Interviewer: The target is a CBM3 domain-containing protein from Polyangium, possibly just one domain of it: MRYKASDTNATNAEIKPHFNVVNGSDASVSLSELTIRYYYTLEPNGSQSEVFHCDYAFVGCGKVSGAFMTTSGANADHYLQVSFSGADVLAPGQQSGEIQARYNKSDYASYDETNDYSFDPTKTSFTEWDRVTLYHNGTLVWGVEP

The starting binder is an antibody Fv, with a heavy and a light chain: VH: QVQLQQSRAELARPGASVKMSCKASGYIFMGFFIQWVKQRPGQALEWIGYIDPFFGETKNNQKFKDKATLTADKSSSTAYMQLSSLTSDDSAVYYCARGYSSFNYWGQGTTLTVSS VL: DIVLTQSPAILSVTPGDSVSLSCRASQSVRKHRHWYQQRSHESPRLLITYLSTRTSGIPSRFSGNGSGTDFTLNINSVETEDFGMYFCQQGLDEPTTFGGGTKLEIK

Where do they meet?

Designer: Mostly on target loops, around Val22 to Asp26, Phe58, Ala91 to Glu98 and Ser125 to Glu128, along with strand residues such as Arg2. The heavy chain's binding loops, or CDRs, cover most of this site, while CDR-L2 lies beside target Asp26. Numbering is sequential along each chain, and binder residues are marked heavy or light. These structures and their effects on binding may be believable, but all are computed, not measured.

Interviewer: What comes of changing heavy Gly31 to Leu, in CDR-H1?

Designer: Predicted affinity increases. Glycine offers only a backbone hydrogen bond to target Gln95. Leucine keeps it and rests against target Phe58 and Gln94, while heavy Met30 also reaches Phe58. Covering that nonpolar ring probably explains the gain. This design becomes the parent sequence, the basis for further changes and comparisons.

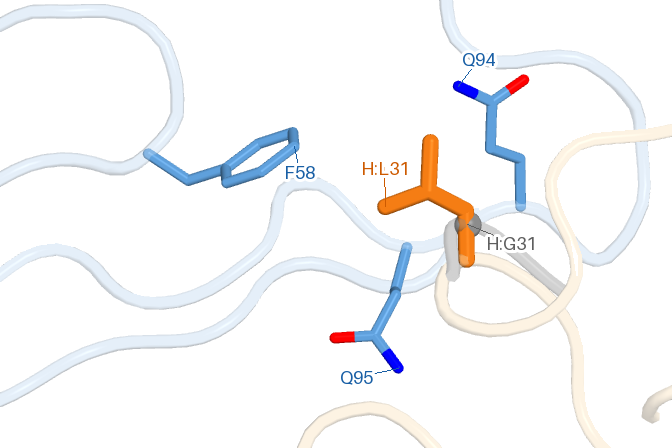
Heavy Gly31 to Leu beside target Phe58, Gln94 and Gln95, with the old residue gray, the new orange and the target blue. Throughout, dashed lines are the polar contacts of just the one model drawn; the text follows the consensus of the predictions, so the two can differ.

Interviewer: And light Tyr50 to Ser with light Thr53 to Glu, in CDR-L2?

Designer: The pair is predicted to be neutral and is not kept. Serine loses tyrosine's contacts with target Gly24, Ser25 and Asp26, and glutamate replaces a hydrogen bond to Asp26 with a nearby like charge. Both look costly, so the contacts don't explain the result.

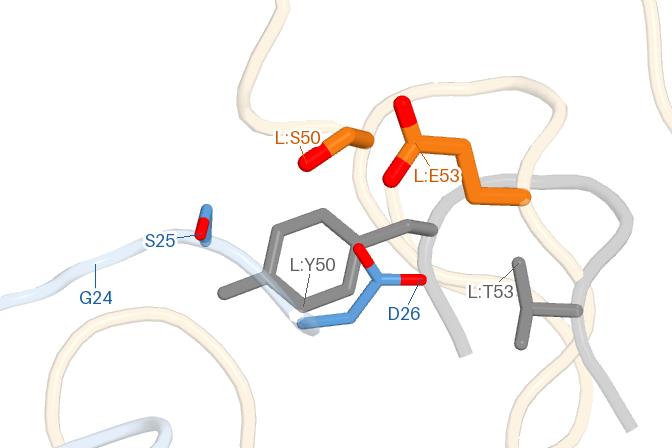
Light Tyr50 to Ser and Thr53 to Glu, with target Gly24, Ser25 and Asp26.

Interviewer: What about heavy Phe32 to Met and heavy Phe33 to Tyr, in CDR-H1?

Designer: The modelled interaction gets weaker. Methionine stays against target Gly93 and Gln94 but leaves Ala91. Tyrosine hydrogen-bonds to target Arg2, giving up phenylalanine's packing against Arg2 and Val22. Either loss could be responsible.

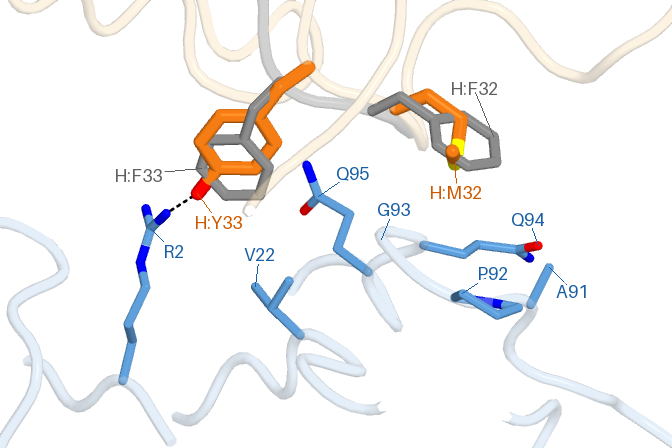
Heavy Phe32 to Met and Phe33 to Tyr, near target Arg2, Val22, Ala91 and Gln94.

Interviewer: Heavy Leu31 to Phe, with heavy Glu57 to Tyr in CDR-H2?

Designer: Predicted affinity holds steady, so the parent sequence stays. Phenylalanine reproduces leucine's contacts. Tyrosine lies against target Ser125 and Phe126, which glutamate only grazes, but the larger side chains bring no net benefit.

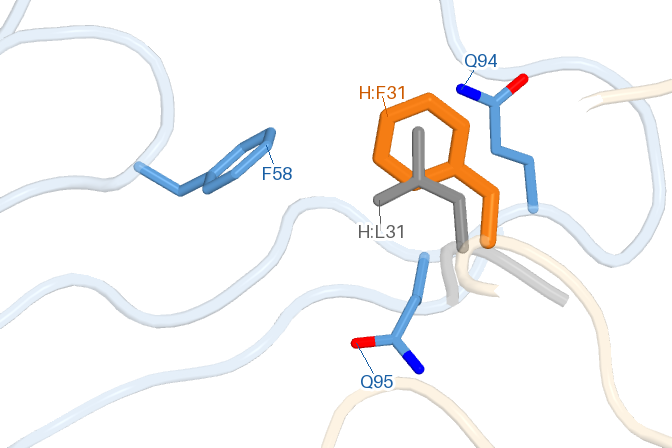
Heavy Leu31 to Phe, with target Phe58, Gln94 and Gln95.

Interviewer: How does heavy Ser102 to Arg fare, in CDR-H3?

Designer: It is predicted to be neutral and is set aside. Serine has no lasting contact, whereas arginine forms a salt bridge with target Asp26 and hydrogen bonds to the backbone of Gly24 and Ser25. Light Tyr50 meanwhile loses its packing against target Ser25, perhaps offsetting the gain.

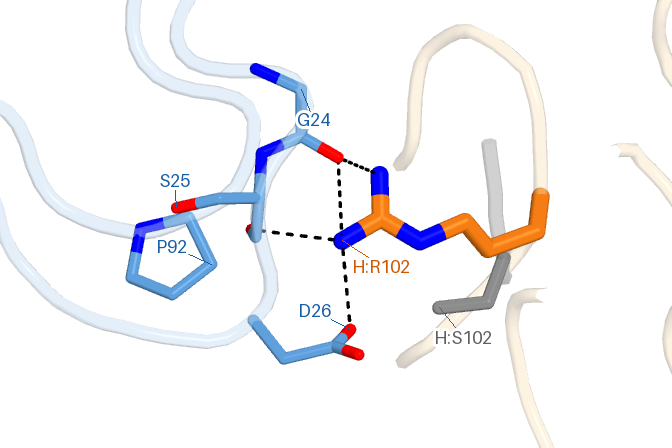
Heavy Ser102 to Arg, near target Gly24, Ser25 and Asp26.

Interviewer: And heavy Phe54 to Val with heavy Glu57 to Gln, both in CDR-H2?

Designer: Predicted affinity decreases sharply. Phenylalanine spans target Phe58, Gln95 and Gly97, but valine reaches only Gln95, and heavy Met30 also comes away from Phe58. Glutamine's new hydrogen bond to the backbone of target Phe126 apparently cannot compensate.

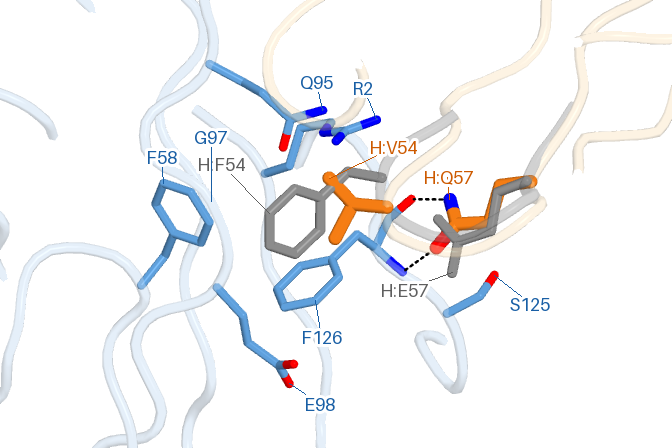
Heavy Phe54 to Val and Glu57 to Gln, with target Phe58, Gln95, Gly97 and Phe126.

Interviewer: What does heavy Phe32 to Tyr do alone?

Designer: The modelled interaction is about as strong, and the parent sequence stands. The ring still meets target Gly93 and Gln94, exchanging contact with Ala91 for a hydrogen bond to Gln94, seemingly an even trade.

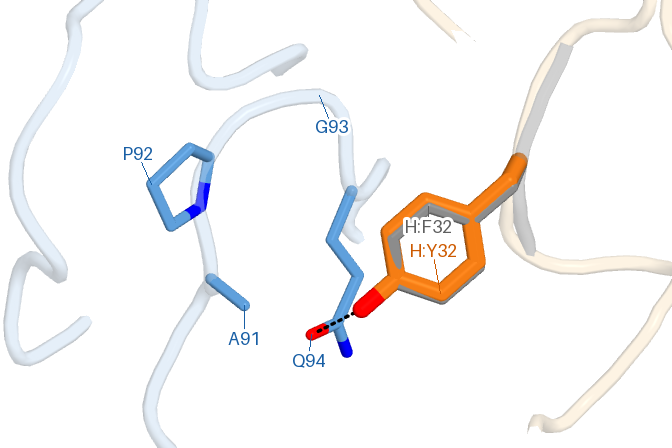
Heavy Phe32 to Tyr, beside target Ala91, Gly93 and Gln94.

Interviewer: Heavy Leu31 to Gln together with heavy Phe33 to Leu?

Designer: That design is less likely to bind, by the model. Glutamine retains the old contacts and adds hydrogen bonds to target Gln94 and Gln95. Heavy Leu33, however, loses hold of target Arg2 and Val22, which seems the likelier cause.

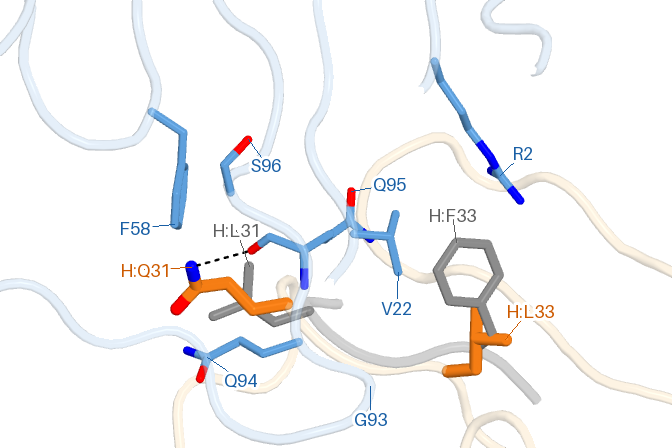
Heavy Leu31 to Gln and Phe33 to Leu, near target Arg2, Val22, Gln94 and Gln95.

Interviewer: What about heavy Leu31 to Ile, with heavy Tyr100 to Glu in CDR-H3?

Designer: They are predicted to destabilize the complex greatly. Isoleucine keeps leucine's contacts. Tyrosine covers target Val22 and hydrogen-bonds to Glu128, whereas glutamate does neither and probably repels Glu128. The salt bridge from heavy Asp52 to target Arg2 also disappears.

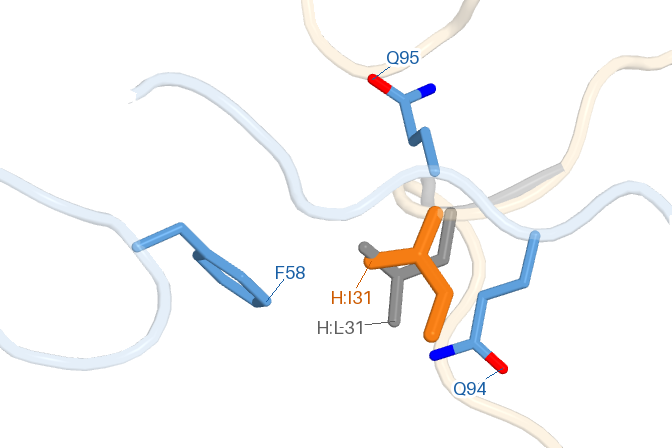
Heavy Leu31 to Ile, with target Phe58, Gln94 and Gln95.

Interviewer: And heavy Met30 to Ala with heavy Phe33 to Ile, in CDR-H1?

Designer: The modelled interaction gets much weaker. Alanine falls short of target Phe58, while isoleucine leaves Val22 and only brushes Arg2. Both remove packing, and their shares of the loss cannot be separated.

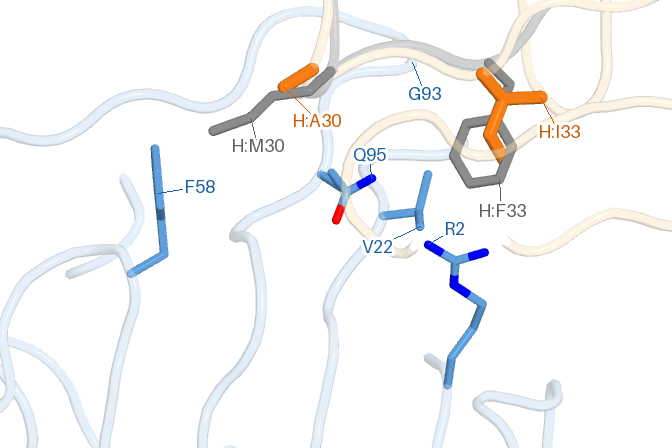
Heavy Met30 to Ala and Phe33 to Ile, near target Arg2, Val22 and Phe58.

Interviewer: Suppose heavy Phe32 to Tyr comes with heavy Asp52 to Asn, in CDR-H2?

Designer: Predicted affinity is little changed, and neither is kept. Tyrosine again bonds to target Gln94. Asparagine preserves the hydrogen bond to target Gln95 but loses the salt bridge to Arg2. Heavy Glu57 and heavy Tyr50 engage that arginine instead, which may cushion the loss.

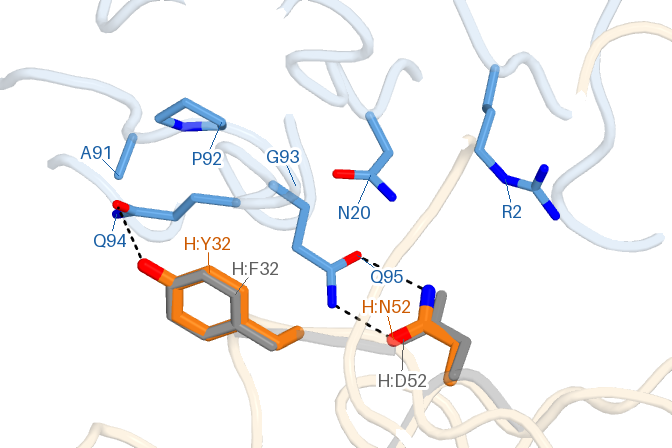
Heavy Phe32 to Tyr and Asp52 to Asn, with target Arg2, Gln94 and Gln95.

Interviewer: What about heavy Ser102 to Arg with light Tyr50 to His?

Designer: Together they are predicted to stabilize the complex, and both enter the parent sequence. Arginine again engages target Gly24, Ser25 and Asp26. Histidine gives up tyrosine's broader contact but hydrogen-bonds to Asp26, as light Thr49 now does. Since arginine alone is neutral, histidine appears to matter, perhaps by leaving it more room, though histidine is never assessed alone.

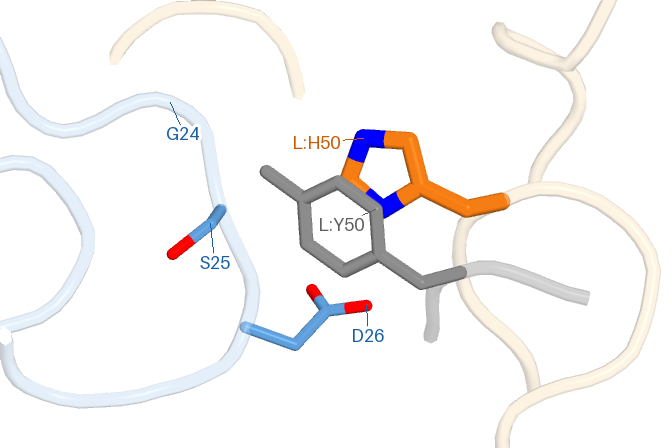
Light Tyr50 to His, beside target Gly24, Ser25 and Asp26.

Interviewer: Heavy Leu31 to His and heavy Tyr100 to Thr?

Designer: This combination is predicted to be deleterious. Histidine gains a hydrogen bond to target Gln94 but leaves Phe58. Threonine merely skims target Val22 and loses tyrosine's hold on Glu128. Reduced packing at either position could account for it.

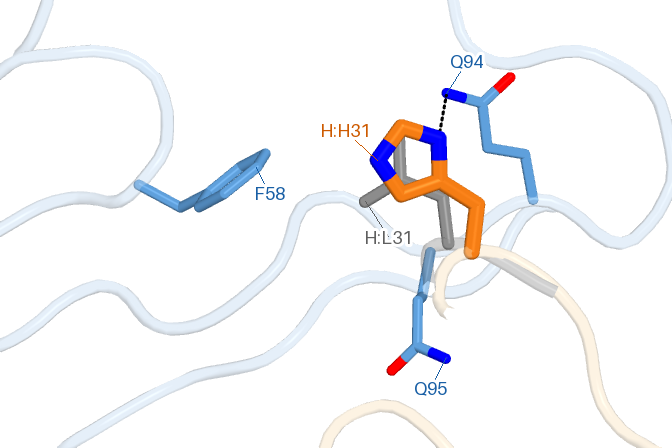
Heavy Leu31 to His, with target Phe58, Gln94 and Gln95.

Interviewer: How about heavy Met30 to Ile with heavy Phe32 to Tyr?

Designer: By the model, it is about as likely to bind, so the parent sequence stays. Isoleucine covers target Phe58 as methionine does, suggesting either nonpolar side chain serves. Tyrosine's added bond to target Gln94 again brings no evident gain.

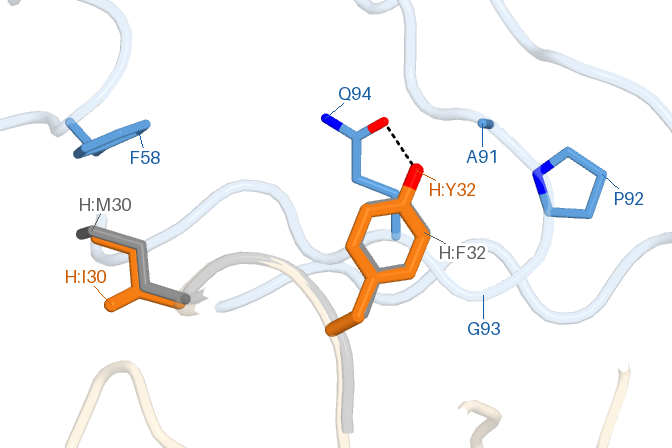
Heavy Met30 to Ile and Phe32 to Tyr, near target Phe58, Gly93 and Gln94.

Interviewer: And heavy Tyr50 to Asp with heavy Asp52 to Thr, in CDR-H2?

Designer: There is a large decrease in predicted affinity. Heavy Tyr50 only grazes target Arg2, but heavy Asp52 bonds to both Arg2 and Gln95, and neither replacement keeps a lasting contact. Heavy Lys59 also ends up near that arginine, so its positive charge is probably poorly accommodated.

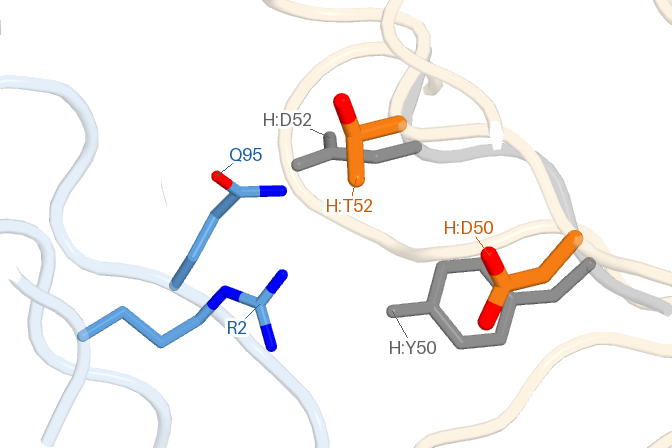
Heavy Tyr50 to Asp and Asp52 to Thr, with target Arg2 and Gln95.

Interviewer: What about heavy Phe55 to Asn in CDR-H2, with light Pro95 to Thr in CDR-L3?

Designer: The pair is predicted to be beneficial and joins the parent sequence. Asparagine only brushes target Glu98 and Phe126, where phenylalanine packs, and light position 95 has no stable contact either way. The benefit may be indirect: heavy Leu31 now leans on target Gln95, heavy Tyr100 reaches target Arg2, and light His50 bonds to the backbone of target Gly24. Neither change can be credited alone.

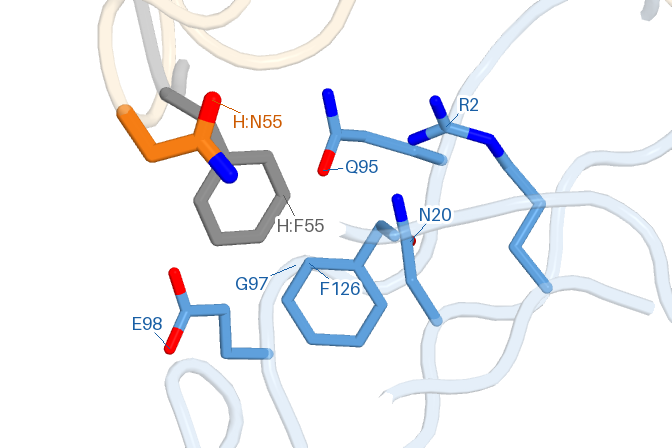
Heavy Phe55 to Asn, near target Asn20, Glu98 and Phe126.

Interviewer: And heavy Arg98 to Gly in CDR-H3, with light Glu94 to Met in CDR-L3?

Designer: The modelled interaction gets far weaker. Methionine loses glutamate's salt bridge to target Arg2 and its hydrogen bond to the Glu128 backbone, and heavy Glu57 releases target Ser125 and Phe126. Heavy Arg98 hardly meets target Pro92, but glycine could also loosen the binder's loop.

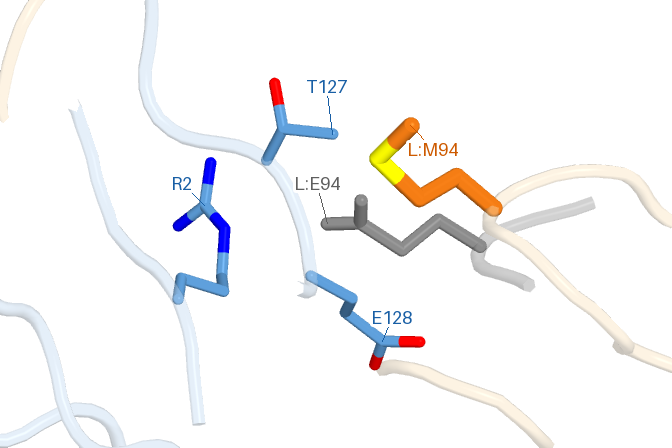
Light Glu94 to Met, beside target Arg2, Thr127 and Glu128.

Interviewer: Which design comes out best overall?

Designer: The one combining heavy Gly31 to Leu, Phe55 to Asn and Ser102 to Arg with light Tyr50 to His and Pro95 to Thr. Its predicted affinity is far above the start's, and its interface is modelled with confidence. Its sequence is: VH: QVQLQQSRAELARPGASVKMSCKASGYIFMLFFIQWVKQRPGQALEWIGYIDPFNGETKNNQKFKDKATLTADKSSSTAYMQLSSLTSDDSAVYYCARGYSRFNYWGQGTTLTVSS VL: DIVLTQSPAILSVTPGDSVSLSCRASQSVRKHRHWYQQRSHESPRLLITHLSTRTSGIPSRFSGNGSGTDFTLNINSVETEDFGMYFCQQGLDETTTFGGGTKLEIK

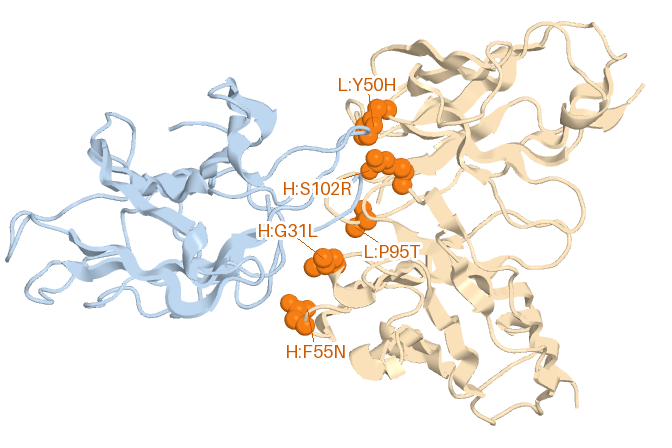
The final complex, with the target pale blue, the binder pale orange and the changed side chains as orange spheres.

Interviewer: So what does this target want from a binder?

Designer: The predictions favor nonpolar cover for target Phe58: Met or Ile at heavy 30, Leu or Phe at heavy 31, and Phe at heavy 54. Heavy 32 accepts Phe or Tyr. Around target Arg2 and Val22, they favor the rings of heavy Phe33 and heavy Tyr100, with acidic partners for the arginine at light 94 and heavy 52, though the latter tolerates Asn. Target Asp26 suits heavy Arg102 and light His50 together.

They argue against shrinking the rings at heavy 33, 54 and 100, putting an acid at heavy 100, or stripping target Arg2 of its partners, although each warning rests on paired changes. Extra hydrogen bonds alone are no assurance of higher predicted affinity.